Varying a minibinder against an HTH cro/C1-type domain

The surface covered by this binder ran across helices and loops of an HTH cro/C1-type domain-containing protein from Bacillota. It was largely polar and rich in lysine and arginine, with a valine and alanines offering small nonpolar footholds.

Target sequence: MAIGERIHHFRLLRGFTQKYLGQQLGFSESQADVRIAQYEKGARSPKENYLNALADIFEISPHALAVPDIDSYVGLMHTLFTLEDLYGLHIGEIDGELCLRLDKSKGTTYLSMFDMFHAWQEQAEKLKSGEITQEEYDQWRYNYPKNDK

Starting binder, 92 residues: GLSEEELREAMKEKVRPYADFYGMNEESVSSMANSIVDMLLKEGGDELLDEWFRTYLLGKDGDEVFDEEDRRKNREQEKAIREFLEEYRLSQ

Computed backbone of the complex, before any changes:
Amino acid sequence: MAIGERIHHFRLLRGFTQKYLGQQLGFSESQADVRIAQYEKGARSPKENYLNALADIFEISPHALAVPDIDSYVGLMHTLFTLEDLYGLHIGEIDGELCLRLDKSKGTTYLSMFDMFHAWQEQAEKLKSGEITQEEYDQWRYNYPKNDK
Amino acid sequence: GLSEEELREAMKEKVRPYADFYGMNEESVSSMANSIVDMLLKEGGDELLDEWFRTYLLGKDGDEVFDEEDRRKNREQEKAIREFLEEYRLSQ
Repeated sequence: MAIGERIHHFRLLRGFTQKYLGQQLGFSESQADVRIAQYEKGARSPKENYLNALADIFEISPHALAVPDIDSYVGLMHTLFTLEDLYGLHIGEIDGELCLRLDKSKGTTYLSMFDMFHAWQEQAEKLKSGEITQEEYDQWRYNYPKNDK
Repeated sequence: GLSEEELREAMKEKVRPYADFYGMNEESVSSMANSIVDMLLKEGGDELLDEWFRTYLLGKDGDEVFDEEDRRKNREQEKAIREFLEEYRLSQ
């Protein structure tokens, strides 16, 4: 499950051991590391209270953990197809390079998507130019939309 | 008879396949093995071990999302540990 890979990602980013993280969630010393290992493998899925506690410990939005099942290429593609159906985000090509494009025919959905993607593009350009660090870029993404603007 | 130190080292080898399956590091292997041995050596430790094993096998009303491979590995782990502990007790 993709949430397990997200937990693993953020744990490593913070430099936490599985035991330390599990103890912060209130698991006993004898089970703390096993429980986190099971979460990361996808053998257990954290309930909402543990999900929120993990987000607080990692200093991120819970939405950065609770992502769609995109840990397989089939799951990823069907997530992208769903984004096309709901938001008009679709495959295109610019100068021989494949890209994802917004659909102007979607009206107010297009305007909302444009604003959100533009905000993301501004952060990406600041990172590329060196105006912000990788850590600052990650903090913006992982806490979106808290500090948007 | 094994010494306590030898018991702890042997227990690491009993839990290692489970730890490898769940991607646990060497520190966690040692911690898990030591926790099991600590429970074994206490008075009333069988009840503590039984409770510890039960948390692996709890049903769907918890947070588990065990597939068939997870359930098989968890049962294999419990069996391996229980058989090893029985052999140890008989050797005392």

At the start, binder residues Y18, M24, M32 and Y56 gathered around target V34, while the binder loop from D63 to F66 lay along target A43, R44 and S45. Nothing was measured in a lab: every structure and every effect came from computer prediction. Each mutant was made from the running best, initially this starting binder.

1. The first change was F66->W, at a loop phenylalanine that rested against target A43 and R44. Swapped into the running best, it was predicted to impair binding. The complex could not be modelled reliably, but the larger indole may have been too bulky for this spot.

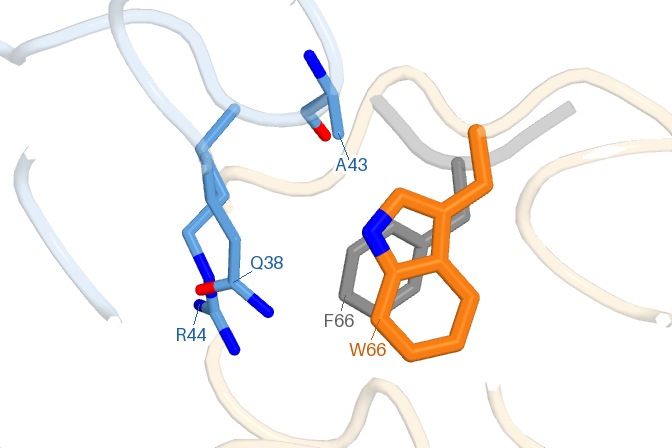
F66->W is shown near target Q38, A43 and R44, with the old side chain gray, the new one orange and target residues blue. Here and below, any dashes link polar atoms that lie close in one sampled model; the description keeps to bonds found in a majority of the models.

2. S31->Y/T55->S changed a helix 2 serine that hydrogen-bonded to target K19 and a helix 3 threonine whose backbone bonded to target R44. The predicted affinity trailed that of the running best. No dependable structure emerged; losing the serine's bond was one possible cause, though either change could have been responsible.

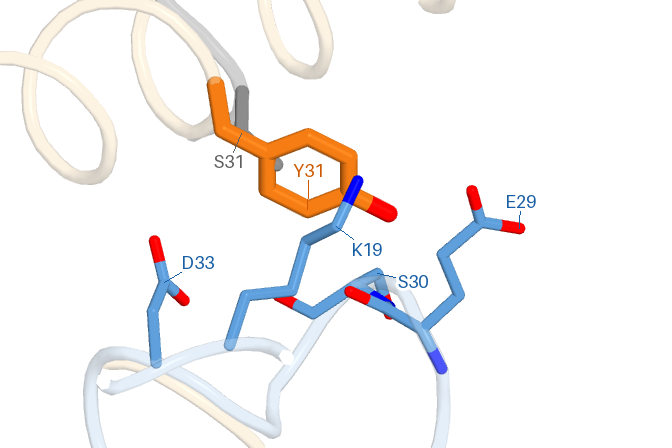
S31->Y is shown with target K19, E29, S30 and D33.

3. Y18->F/Y56->F removed hydroxyls in helices 1 and 3. Both tyrosines touched target V34, and Y18 also hydrogen-bonded to target Q38. With these changes, the complex was expected to form more readily, and the mutant became the running best. F18 kept only the V34 contact, while F56 met target Q31 and V34 and bonded to Q38 through its backbone. A less polar setting may have suited the valine, but this pair alone could not show which change mattered.

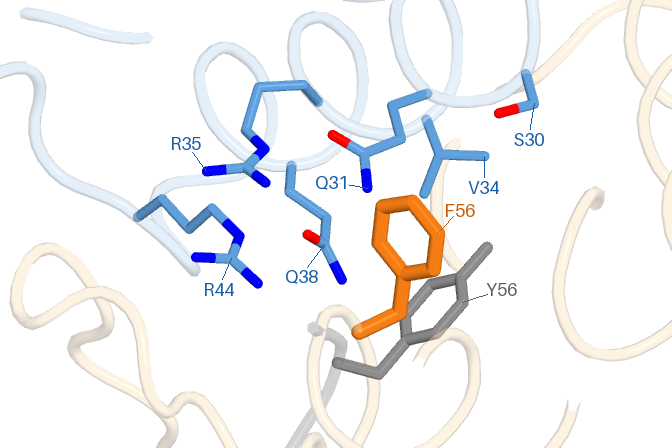
Y56->F is shown among target S30, Q31, V34, R35, Q38 and R44.

4. G59->L/D63->H altered the loop after helix 3. G59 had no lasting target contact, whereas D63 formed salt bridges with target R35 and R44, hydrogen-bonded to Y39, touched K47 and paired backbones with S45. Placed in the running best, the changes greatly impaired predicted binding, and the binder's placement became uncertain. Removing a carboxylate from between two arginines was a likely cost, although leucine could also have strained the loop.

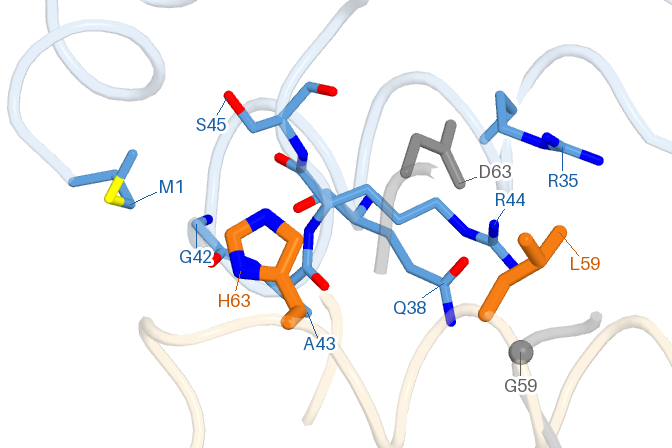
G59->L/D63->H is overlaid on the earlier design's pose near target R35, R44 and S45.

5. F18->Y/V65->A restored the hydroxyl beside target V34 and shortened a loop valine that lay against target A43 and R44, pairing backbones with A43. The computed affinity fell far below that of the running best. There was no trustworthy model of the contacts, so the hydroxyl, reduced loop packing or both might have been to blame.

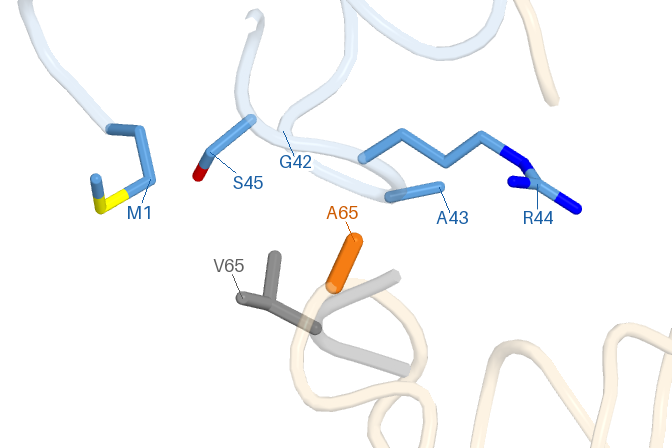
V65->A is shown with target M1, G42, A43, R44 and S45.

6. F21->Y/G23->D changed a helix 1 ring resting on target K41 and a loop glycine that grazed target Q18. The resulting complex was expected to form far less readily, and its geometry was unresolved. Glycine can adopt backbone angles that other residues resist, so aspartate may have disturbed the turn, though the changes were not separated here.

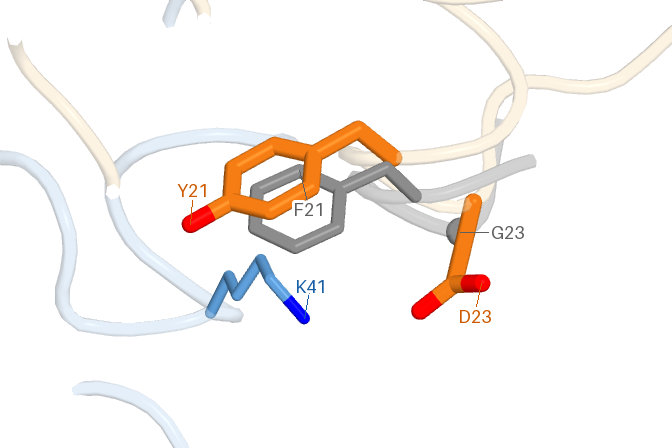
F21->Y/G23->D is shown beside target K41.

7. S28->A/F66->V replaced a helix 2 serine hydrogen-bonded to target D33 and the loop ring lying on target A43. Introduced into the running best, the pair sharply weakened predicted binding. No reliable arrangement was found. Alanine lacked the bonding hydroxyl and valine the ring's reach, and either loss could have mattered.

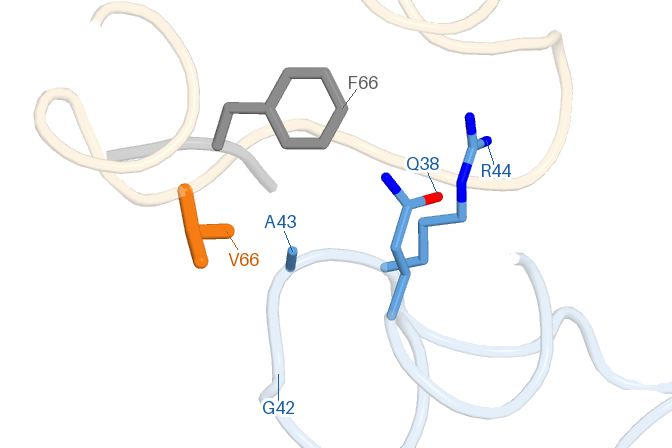
F66->V is overlaid on the earlier design's pose with target Q38, G42, A43 and R44.

8. N25->E changed a residue in the loop between helices 1 and 2 that had no consistent target partner. The predicted affinity exceeded that of the running best, and the change was carried forward. E25 formed a salt bridge with target R11 and both packed against and hydrogen-bonded to target Q18, which also gained a bond to the backbone of binder G23. Glutamate's added length and charge probably gave this loop an anchor.

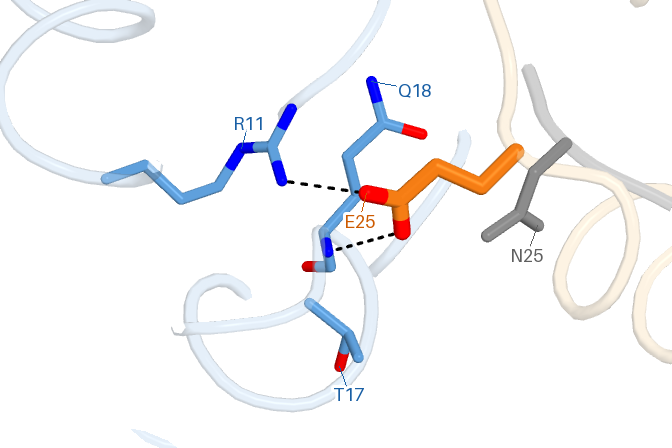
N25->E is shown with target R11, T17 and Q18.

9. D70->A removed a helix 4 carboxylate that only brushed target K41 and A43. With alanine there, the complex was predicted to form far less readily. A70 settled against A43 and some contacts appeared elsewhere, but binder G23 and E25 lost their backbone bonds to target Q18, and binder M24 left target D33. The local contacts did not explain so large a loss; longer-range attraction to this basic surface was one possibility.

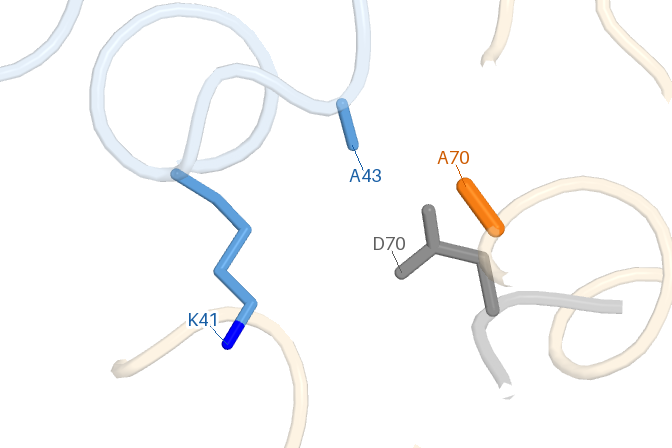
D70->A is shown beside target K41 and A43.

10. F56->Y/D70->A combined that same change near target K41 and A43 with a hydroxyl on F56, which touched target Q31, V34 and R35 and bonded to Q38 through its backbone. The modelled affinity lagged far behind that of the running best. Y56 kept only Q31 and Q38, and binder E25 lost its bridge to target R11. Given mutant 9, D70->A could have accounted for the drop by itself.

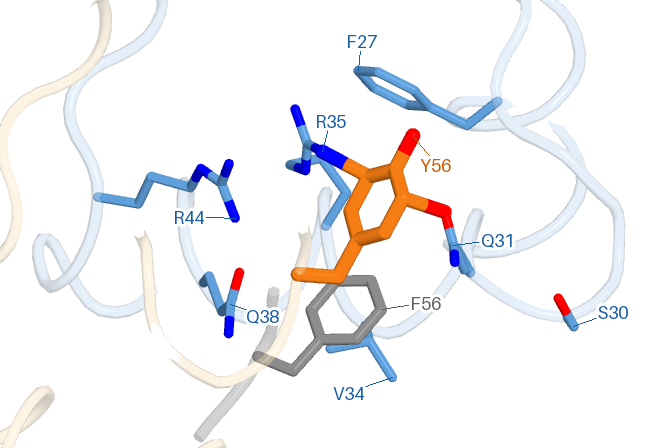
F56->Y is shown among target F27, S30, Q31, V34, R35, Q38 and R44.

11. F18->Y/D70->A changed the ring on target V34 together with the aspartate skirting target K41 and A43. This complex was expected to form much less readily than that of the running best. Y18 regained its bond to target Q38 and A70 touched A43, but binder G23 and E25 each lost a bond to target Q18. The missing aspartate was again the likely main cause.

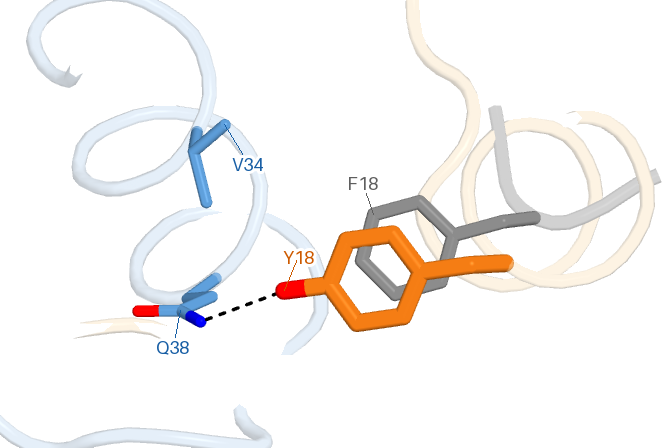
F18->Y is shown with target V34 and Q38.

12. F21->Y/F56->Y added hydroxyls to the ring on target K41 and the ring on target Q31, V34 and R35. Swapped into the running best, they left predicted binding about the same and were not kept. Y21 still lay on K41, while Y56 touched only V34. Both sites seemed to tolerate tyrosine, which pointed toward G23->D as the trouble in mutant 6.

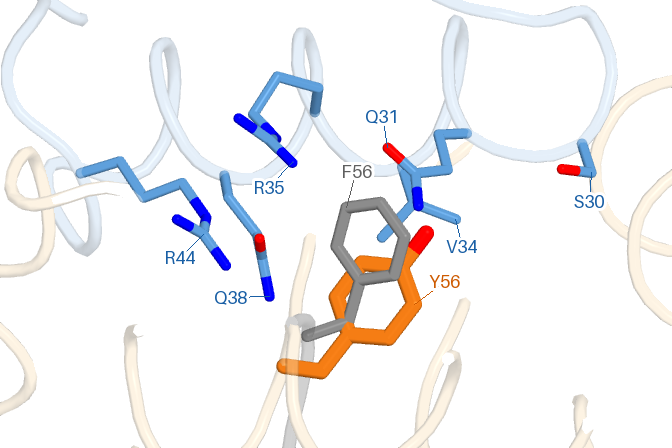
F56->Y is shown with target S30, Q31, V34, R35, Q38 and R44.

13. F18->Y, now alone, changed the helix 1 ring that contacted target V34. Its predicted affinity trailed that of the running best. Y18 kept V34 and hydrogen-bonded to target Q38, while binder G23 lost its bond to target Q18 and binder M24 its contact with target D33. A hydrogen bond need not be a net gain: this one may not have repaid the cost of stripping water from the hydroxyl and shifting the nearby loop.

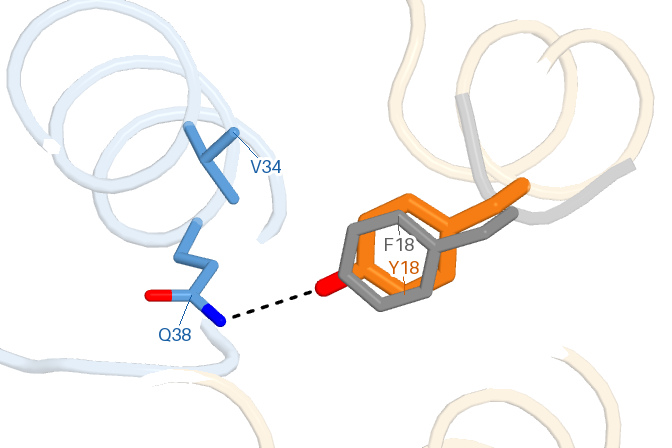
F18->Y is shown beside target V34 and Q38.

14. E25->S/S31->A replaced the glutamate engaging target R11 and Q18 and the serine bonded to target K19. After these changes, the complex was predicted to form far less readily, with no credible structure to inspect. Serine could not supply the salt bridge, nor alanine the side-chain hydrogen bond, so both losses may have contributed.

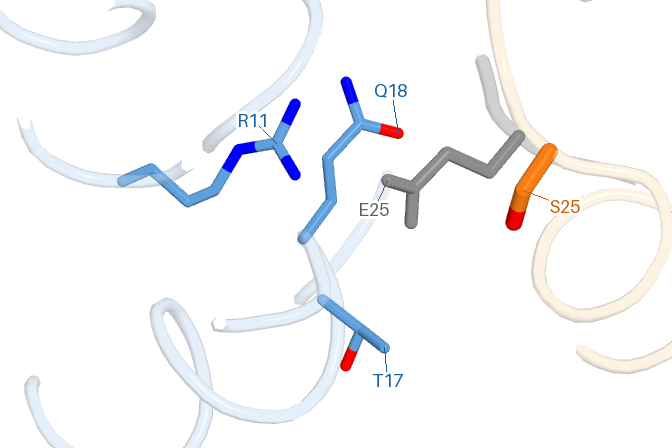
E25->S is overlaid on the earlier design's pose with target R11, T17 and Q18.

15. F56->E/F66->T put polar residues in place of two rings, the first against target Q31, V34 and R35, the second against target A43. Made in the running best, the changes severely impaired computed binding. E56 gained a salt bridge to R35 and a hydrogen bond to Q31 but left V34, and T66 scarcely reached A43. The new polar bonds apparently could not make up for lost packing at one or both sites.

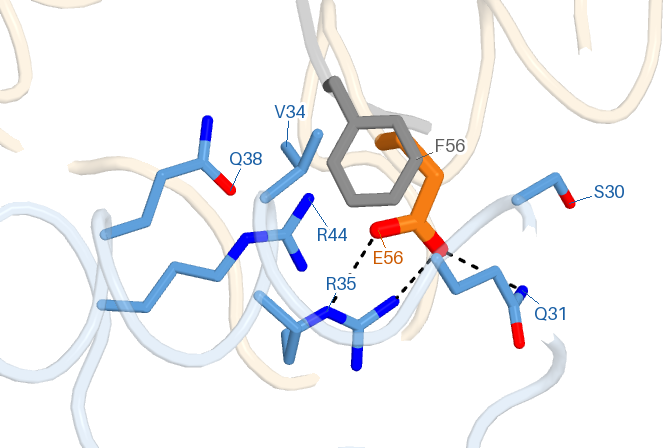
F56->E is shown among target S30, Q31, V34, R35, Q38 and R44.

16. F56->Y by itself changed the helix 3 ring lying on target Q31, V34 and R35. Its predicted affinity roughly equalled that of the running best, which kept F56. Y56 touched Q31 and R35, hydrogen-bonded to Q31, and bonded through its backbone to target Q38 and R44. Together with mutant 13, this suggested that Y18->F had supplied the gain in mutant 3.

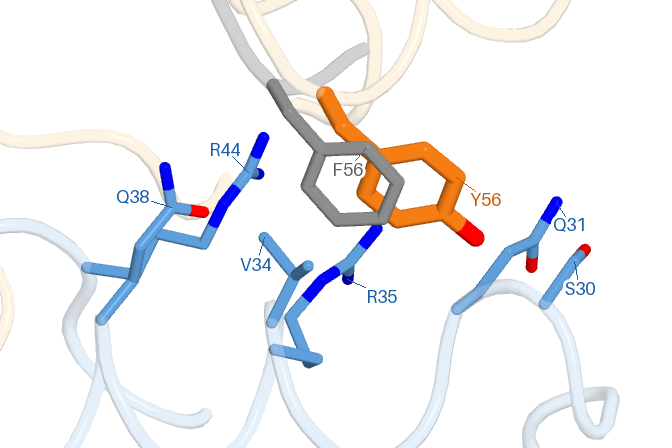
F56->Y is shown near target S30, Q31, V34, R35, Q38 and R44.

17. F66->S exchanged the loop ring on target A43 for a small polar side chain. With serine there, the complex was expected to form far less readily, and the binder could not be placed with confidence. Since the mutants carrying tryptophan, valine or threonine here had also lost ground, the latter two alongside other changes, phenylalanine probably offered a particularly suitable size and shape.

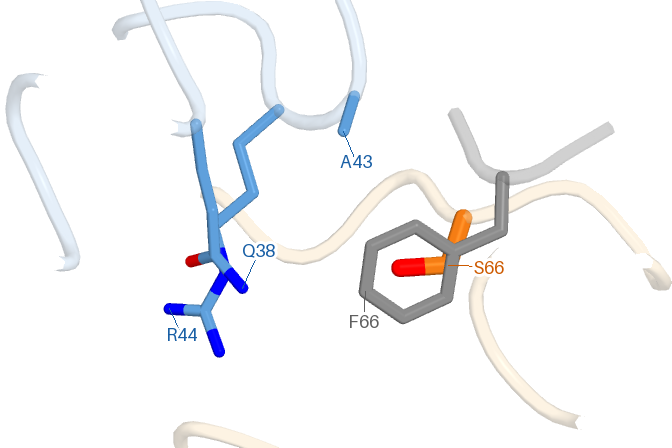
F66->S is shown with target Q38, A43 and R44.

18. T55->H/F56->I changed neighbours in helix 3 whose backbones bonded to target R44 and Q38 respectively, with F56 also touching target Q31, V34 and R35. Swapped into the running best, the pair boosted predicted binding and was kept. All those contacts survived, while H55 added packing against target Q31 and binder W52 against target S30. Position 56 evidently needed no ring, and the pair may have fitted more snugly, though neither change could be credited alone.

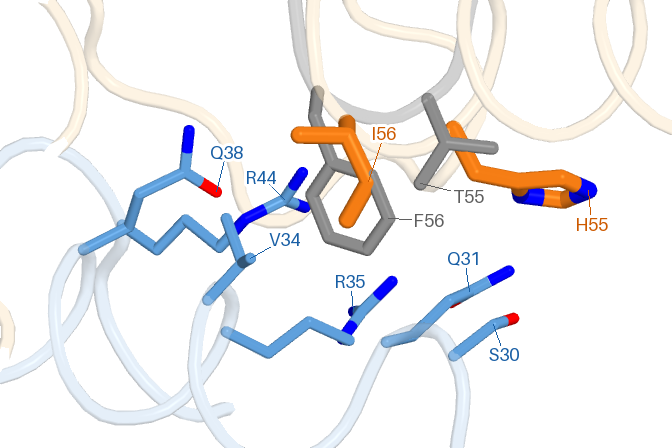
T55->H/F56->I is shown among target S30, Q31, V34, R35, Q38 and R44.

Mutant 18 was the best design overall. It carried Y18->F/N25->E/T55->H/Y56->I relative to the start and was predicted to bind far better, with a confidently modelled interface.

Final binder sequence: GLSEEELREAMKEKVRPFADFYGMEEESVSSMANSIVDMLLKEGGDELLDEWFRHILLGKDGDEVFDEEDRRKNREQEKAIREFLEEYRLSQ

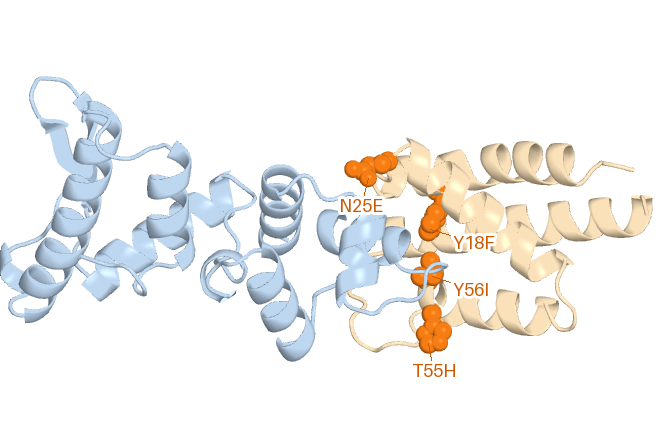
The whole final complex is shown with the target pale blue, the binder pale orange and the side chains that differ from the start as orange spheres.

What the predictions favored was nonpolar packing around target V34, flanked by acidic groups facing the target's arginines. Binder F18, M24, M32 and I56 made that centre. Position 18 preferred phenylalanine to tyrosine, whereas position 56 accepted either ring, or isoleucine alongside H55. On one flank, binder E25 reached target R11 and Q18, and binder S28 and S31 hydrogen-bonded to target D33 and K19. On the other, binder D61, D63 and E64 met target R44, with D61 and D63 also bridging to R35, while binder V65 and F66 covered target A43.

The predictions argued most directly against a hydroxyl on binder F18, a bulkier or a small polar replacement for F66, and alanine in place of D70, however slight that aspartate's contacts looked. Paired changes gave weaker grounds for keeping the binder's glycines at 23 and 59, its serines at 28 and 31, its aspartate at 63 and its valine at 65.